# Reading the surface of HypA, one mutant at a time

Let's begin with a phenylalanine. It sits on a helix, beside a strand that runs almost to the end of the chain, in our target: the hydrogenase maturation factor HypA from Archaeoglobales.

Here is the target: MHEMSFAEAIIRNVLRFAEEKQAKTVTSVRVRVGELLLINPEQLQFCFSVASKGTIAEGAKLEISVERADIRCLLCGRELSKDEMLCECGGFAQVKGGKDFILESVVVEV

And here is our starting minibinder, 72 residues long: QRRRRSIFLFGPFGGGPFEMTVTLKTARRLVAEDPDSELNRRILEVVESVAEDDEDDEFEVEFDFENYRLLQ

Co-folded model of the target and the binder:
Amino acid sequence: MHEMSFAEAIIRNVLRFAEEKQAKTVTSVRVRVGELLLINPEQLQFCFSVASKGTIAEGAKLEISVERADIRCLLCGRELSKDEMLCECGGFAQVKGGKDFILESVVVEV
Amino acid sequence: QRRRRSIFLFGPFGGGPFEMTVTLKTARRLVAEDPDSELNRRILEVVESVAEDDEDDEFEVEFDFENYRLLQ
Repeated sequence: MHEMSFAEAIIRNVLRFAEEKQAKTVTSVRVRVGELLLINPEQLQFCFSVASKGTIAEGAKLEISVERADIRCLLCGRELSKDEMLCECGGFAQVKGGKDFILESVVVEV
Repeated sequence: QRRRRSIFLFGPFGGGPFEMTVTLKTARRLVAEDPDSELNRRILEVVESVAEDDEDDEFEVEFDFENYRLLQ
């Protein structure tokens, strides 16, 4: 499942980080997800709960913010829609944002 | 006895302290004093998400000045 791989990446990185800090419990995680990744937030929540079972992150709150796609023309800089590969001016689309998958915060109990 | 909770914030923040102790009350005051500060907004967002309306619960906030990317 697409979302399970993302959830596993979150848990893997959060646990490594929490263990370095000698945390007893992870209580909250916030991630920013680019909309061009086409992740269903409800599915990611479910996959996170499954991936966290048996770890110190079990029961942690996952907060998901969606990063809007930011696509610009390379020539004129006009904002383009997700379906536009070519600007009306003849320039090609460049993705400036909306493809990121970023850990924004982790809250732990020590 | 209060449990000590640590918050790790990731992102490109300029000039902030590497570590500080905050409460919900302090986080709200920081935003009120400088509403344009992205750092202050981020601190308040995370403290509000985990605070249980006890304005005096203390959180140790540790800052990383780079985005933490989960995909390679």

Every structure and outcome here is a computed prediction, with nothing measured at the bench.

That phenylalanine is the target's F17. The binder's first strand pairs with the target strand beside it, the binder's second helix lies against the target's sheet, and its tail loop reaches target residues D100 to L103. We compare each mutant with the baseline, meaning the best design so far. Mutations are always in the binder.

## 1. Y68P/L70Y

Predicted binding after Y68P/L70Y is weaker. In the binder's tail, Y68 hydrogen-bonds to the target's N13, R16 and L103 backbone; proline, lacking an amide hydrogen, holds no lasting contact. Tyrosine at 70 rests on the target's D100 and I102, giving up most of leucine's packing and its backbone bond to target F101. Either mutation could be responsible, and we keep neither.

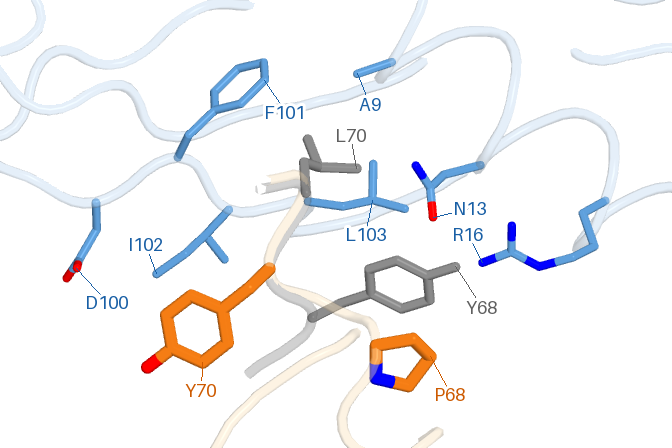
Y68P/L70Y, with old side chains in gray, new ones in orange, and target residues including N13, R16, F101 and L103 in blue. Only one of the repeated predictions is pictured each time, with dashes for its possible hydrogen bonds; some don't hold up in repeat predictions, and the text doesn't count them.

## 2. R42G

Modeling suggests that, upon R42G, the binder loses much of its affinity. From the second helix, arginine lies against the target's E104 and hydrogen-bonds to its backbone. With glycine, the binder cannot be placed reliably. Removing the side chain probably costs an anchor and may also loosen the helix.

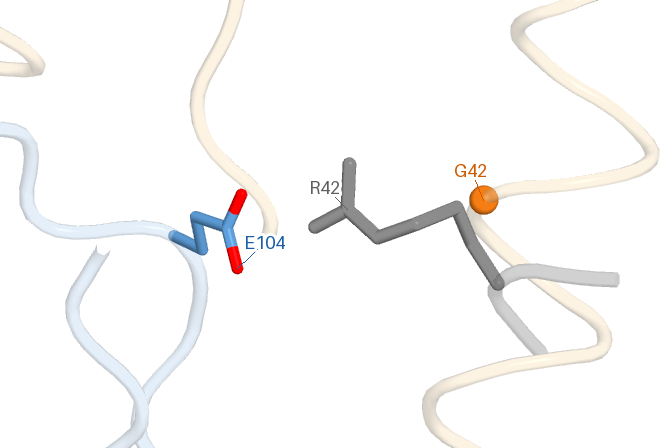
R42G, shown with the target's E104.

## 3. I7Y

We assess I7Y, and the binder is predicted to fall far below the baseline. Isoleucine, in the first strand, sits against the target's V107. The mutant has no dependable docking arrangement, so we can only infer that the ring is too bulky for that spot.

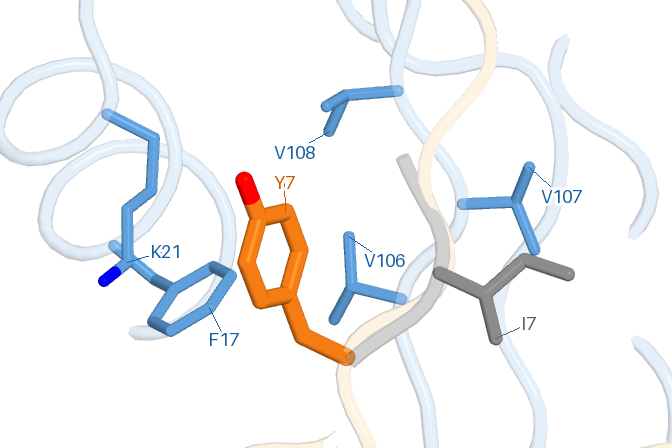
I7Y among target residues F17, K21 and V106 to V108.

## 4. S6M

Computed binding after S6M is much stronger. Serine, also in the first strand, offers only a backbone hydrogen bond to the target's V108. Methionine keeps it and reaches the target's V110, against which the binder's R4 now packs too. Covering that nonpolar side chain plausibly explains the gain. We carry S6M forward.

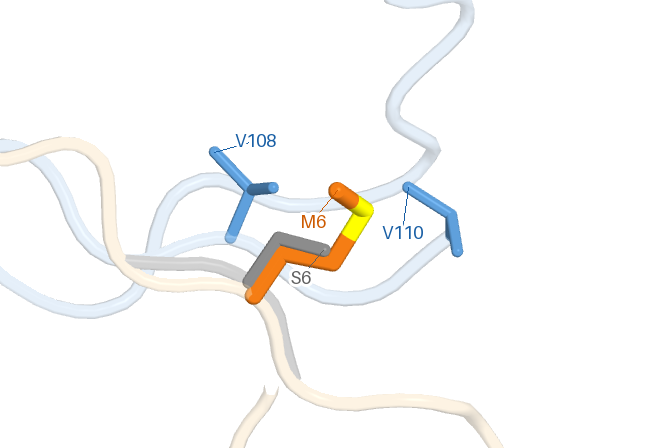
S6M beside the target's V108 and V110.

## 5. I7T

Modeling suggests that I7T costs the binder a great deal of affinity. Where isoleucine meets the target's V107, threonine yields no trustworthy complex. Both branch near the backbone and suit a strand, so the missing ingredient is probably isoleucine's larger, wholly nonpolar surface.

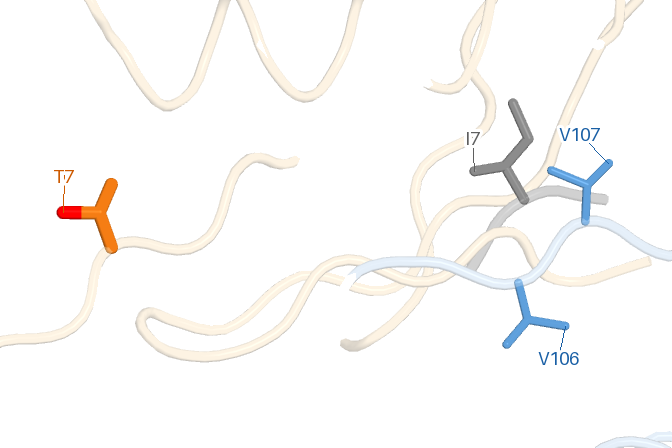
I7T, overlaid on the baseline's pose, with target residues V106 and V107.

## 6. R5P

With R5P, the binder is expected to underperform the baseline. Arginine, early in the first strand, lies along the target's E109, whereas proline only grazes target V108. The binder's M6, E45 and S49 also lose their respective contacts with the target's V110, R30 and K61. Proline may distort the strand and shift how the binder sits.

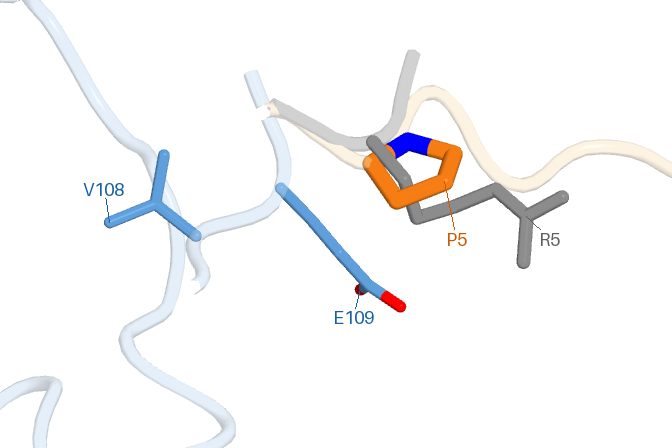
R5P next to the target's V108 and E109.

## 7. F10I

Predicted binding after F10I is much weaker. This first-strand phenylalanine spans the target's F17, L103, E104 and S105. Isoleucine preserves the backbone bond to target E104 but no longer reaches F17 or S105. The likely lesson is that strand pairing needs help here from a ring that extends to the target's helix.

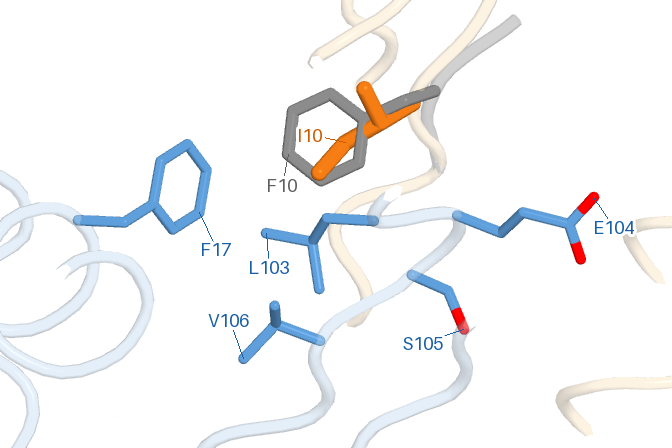
F10I with target residues F17 and L103 to V106.

## 8. V50Y

Upon V50Y, modeled affinity drops sharply. Valine, on the second helix, touches the target's V107. Tyrosine keeps that contact and adds packing and a hydrogen bond with target S28. But the binder's E45 and S49 let go of the target's R30 and K61, which suggests that accommodating the ring displaces the helix.

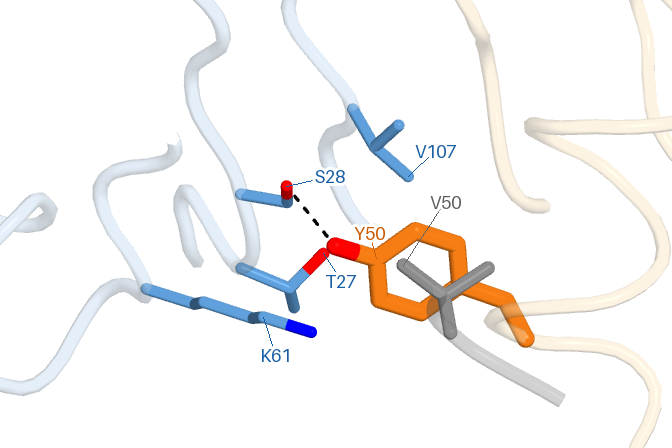
V50Y near the target's T27, S28, K61 and V107.

## 9. L70K

We assess L70K; in the prediction, it trails the baseline by a wide margin. The tail's leucine nestles among the target's I10, N13 and F101 to L103, with a backbone bond to F101. Lysine retains only I102 from that group and forms a salt bridge with target D100, while the binder's Y68 loses target N13. An ion pair seems poor compensation for leaving a largely hydrophobic patch.

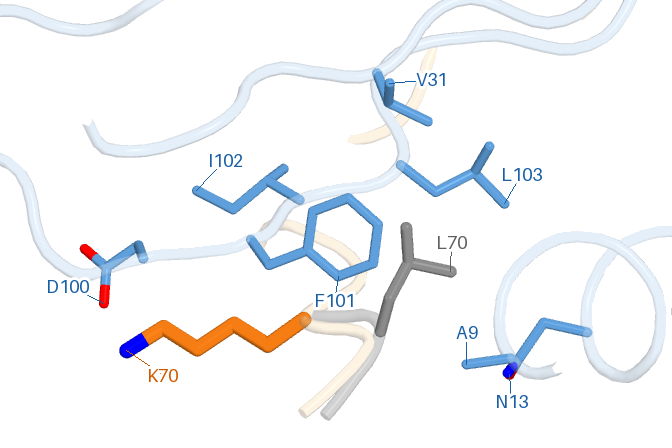
L70K with target residues including A9, N13 and D100 to L103.

## 10. L9K/S49Y

Binding after L9K/S49Y is predicted to be far weaker. In the baseline, L9 on the first strand just brushes the target's E104 and S105, and S49 on the second helix bonds through its backbone to target K61. The mutant gives no credible complex, so contacts cannot tell us whether the charge, the ring or both are responsible.

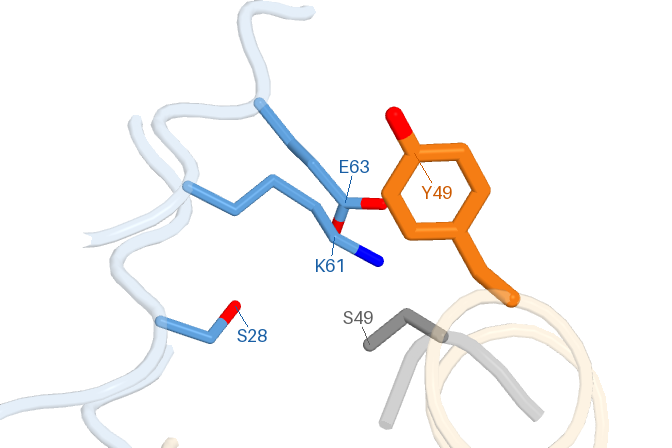
S49Y, superimposed on the baseline's pose, with the target's S28, K61 and E63.

## 11. M6I/Y68F

Modeling suggests that, upon M6I/Y68F, the binder gains affinity. Isoleucine maintains methionine's contacts with the target's V108 and V110 and adds target K21. In the tail, phenylalanine gives up a hydrogen bond to the target's N13, still packs there and on L103, and now meets F17. A few packing contacts elsewhere disappear. Either mutation could be improving the nonpolar fit, and both enter the baseline.

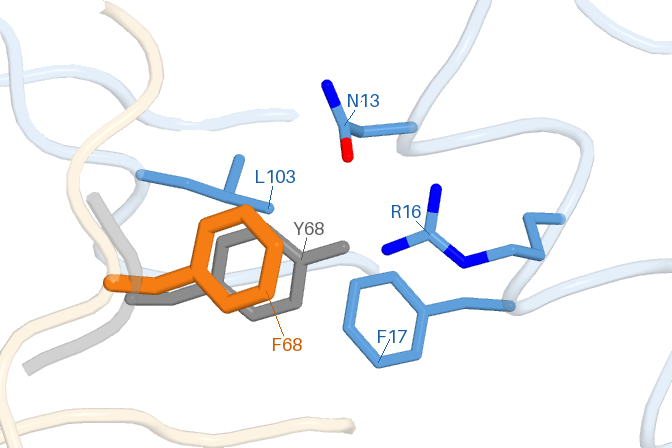
Y68F among the target's N13, R16, F17 and L103.

## 12. R4Y

Assessed against this new baseline, R4Y is predicted to do far worse. Arginine, in the loop before the first strand, makes a backbone hydrogen bond with the target's V110. With tyrosine, the binder's placement becomes uncertain. Tyrosine could make the same bond, so that contact doesn't explain the loss.

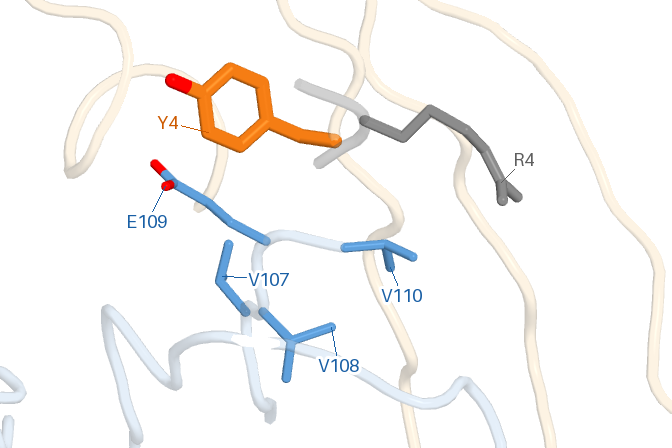
R4Y, laid onto the baseline's pose, alongside target residues V107 to V110.

## 13. V46F

Computed binding after V46F is much weaker. This second-helix valine only skims the target's S105 and V107, and phenylalanine leaves us without a reliable bound structure. Light contact need not mean spare room: the ring may crowd either the interface or the binder's own core.

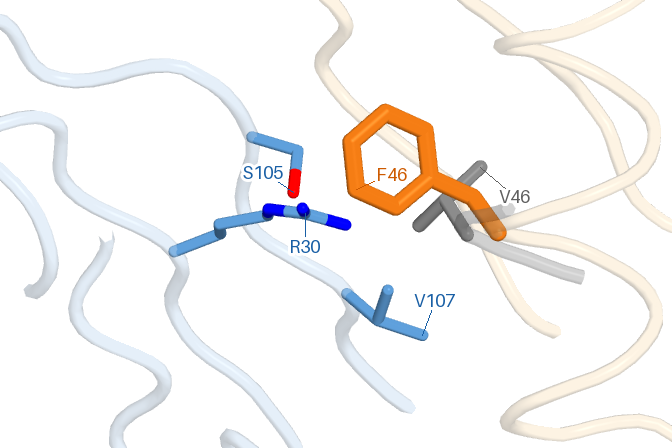
V46F with the target's R30, S105 and V107.

## 14. D57E/F68Y

Modeling points to a large loss of affinity upon D57E/F68Y. Binder loop position 57 has no stable contact with the target before or after. At 68, tyrosine stays against the target's N13 but loses F17 and L103, backbone bond included. That makes the restored hydroxyl the likelier cause, although this pair doesn't isolate it.

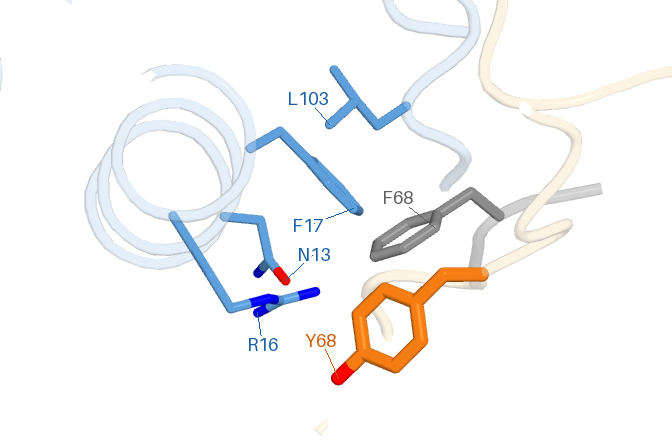
F68Y beside target residues N13, R16, F17 and L103.

## 15. R5V

We assess R5V, and the binder is expected to fall short of the baseline. Arginine's packing on the target's E109 gives way to glancing contact with V107 to E109, and the second helix again loses target R30 and K61. Valine suits strands yet echoes proline here, suggesting that arginine's reach or charge matters in itself.

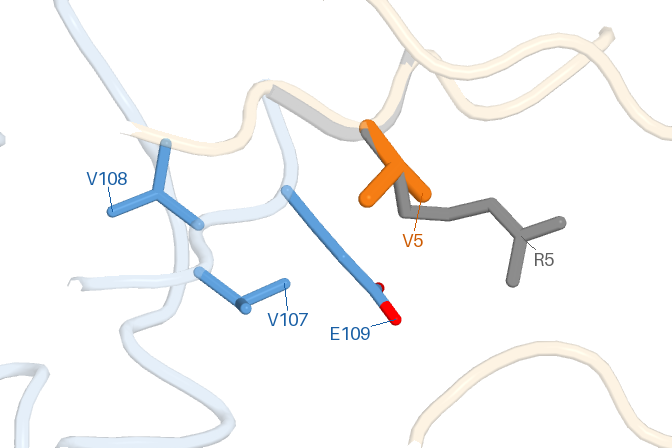
R5V along the target's V107, V108 and E109.

## 16. F8L

Predicted binding after F8L is weaker. From the first strand, phenylalanine covers the target's F17, K21, V106 and V108. Leucine holds F17 and V106, with the backbone bond to the latter, but misses the others, and the binder's I6 also loses target K21. The smaller side chain apparently underfills the space between the target's helix and strand.

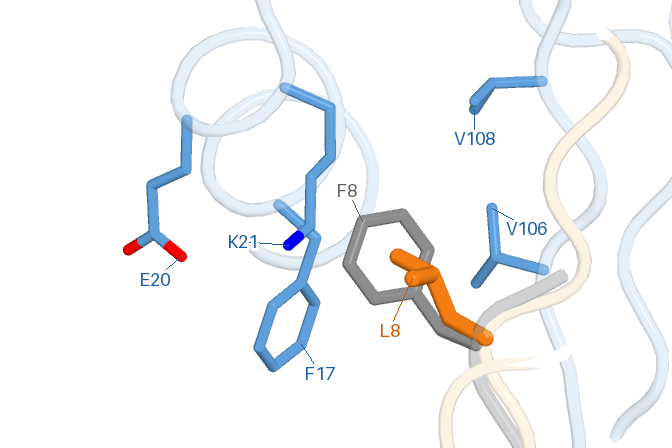
F8L with target residues F17, E20, K21, V106 and V108.

## 17. F65P

Modeling suggests that F65P raises the binder's affinity. Neither residue at this loop position makes a lasting contact with the target. Elsewhere, the binder's R42 trades its hydrogen bond to the backbone of target E104 for a salt bridge, and the binder's F10 stops packing on that glutamate. Proline may steady the loop leading into the tail, but the contacts don't settle the reason. F65P joins the baseline.

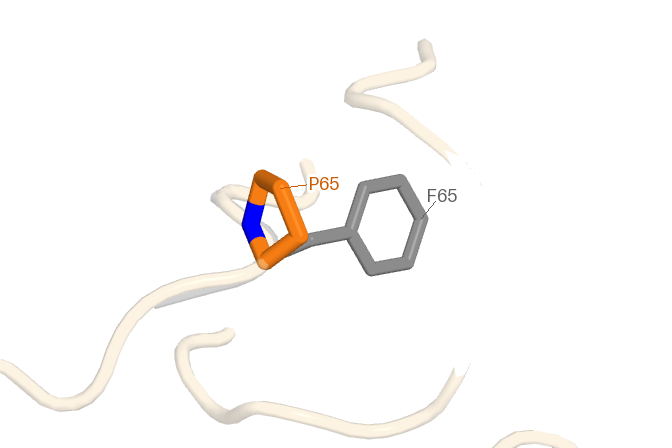
F65P, with no target residue near enough to be drawn.

## 18. I7E/F10H

With I7E/F10H, the binder is predicted to underperform the baseline greatly. In the first strand, I7 covers the target's V107, while F10 covers its F17 and L103. The mutant finds no convincing way to dock. Polar replacements probably suit these nonpolar surfaces poorly, though we cannot separate their effects.

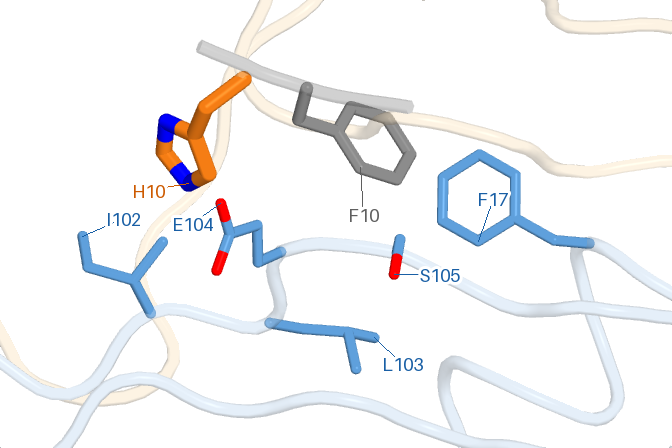
F10H with the target's F17 and I102 to S105.

## What HypA asks of a binder

The best design overall is mutant 17, which differs from the start by S6I/F65P/Y68F and is predicted to bind far more strongly, with a confidently modeled interface.

Here is its sequence: QRRRRIIFLFGPFGGGPFEMTVTLKTARRLVAEDPDSELNRRILEVVESVAEDDEDDEFEVEFDPENFRLLQ

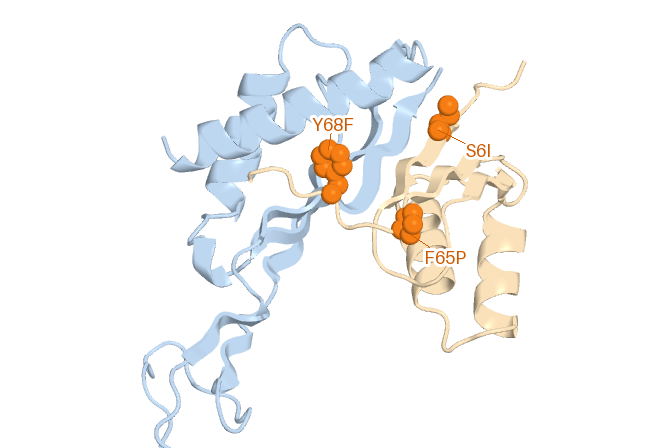
The whole final complex, with the target in pale blue, the binder in pale orange and the S6I/F65P/Y68F side chains as orange spheres.

So what should we take away? The predictions favor a binder that pairs its backbone with the target's E104, V106, V108 and V110, then covers the neighboring surface with well-fitted hydrophobic side chains. On the binder, that means isoleucine or methionine at 6, isoleucine at 7, and phenylalanines at 8 and 10, both touching the target's F17, where we began. Arginines are preferred at binder positions 4 and 5, by the target's chain end.

In the binder's tail, the favored combination is phenylalanine at 68, also on target F17, and leucine at 70, with backbone bonds to the target's L103 and F101, and proline just upstream at 65. The second helix does best with compact valines at 46 and 50 and an arginine at 42 facing the target's E104. Further salt bridges, not probed directly, join the binder's R3, E45, E62 and R69 to the target's E109, R30, K21 and D100, respectively.

Finally, the predictions argue against large rings at binder positions 7, 46 and 50, smaller side chains at 8 and 10, polar ones at 7 and 70, and proline within the pairing segments. They favor keeping a snug nonpolar fit over disturbing it for a new hydrogen bond or salt bridge.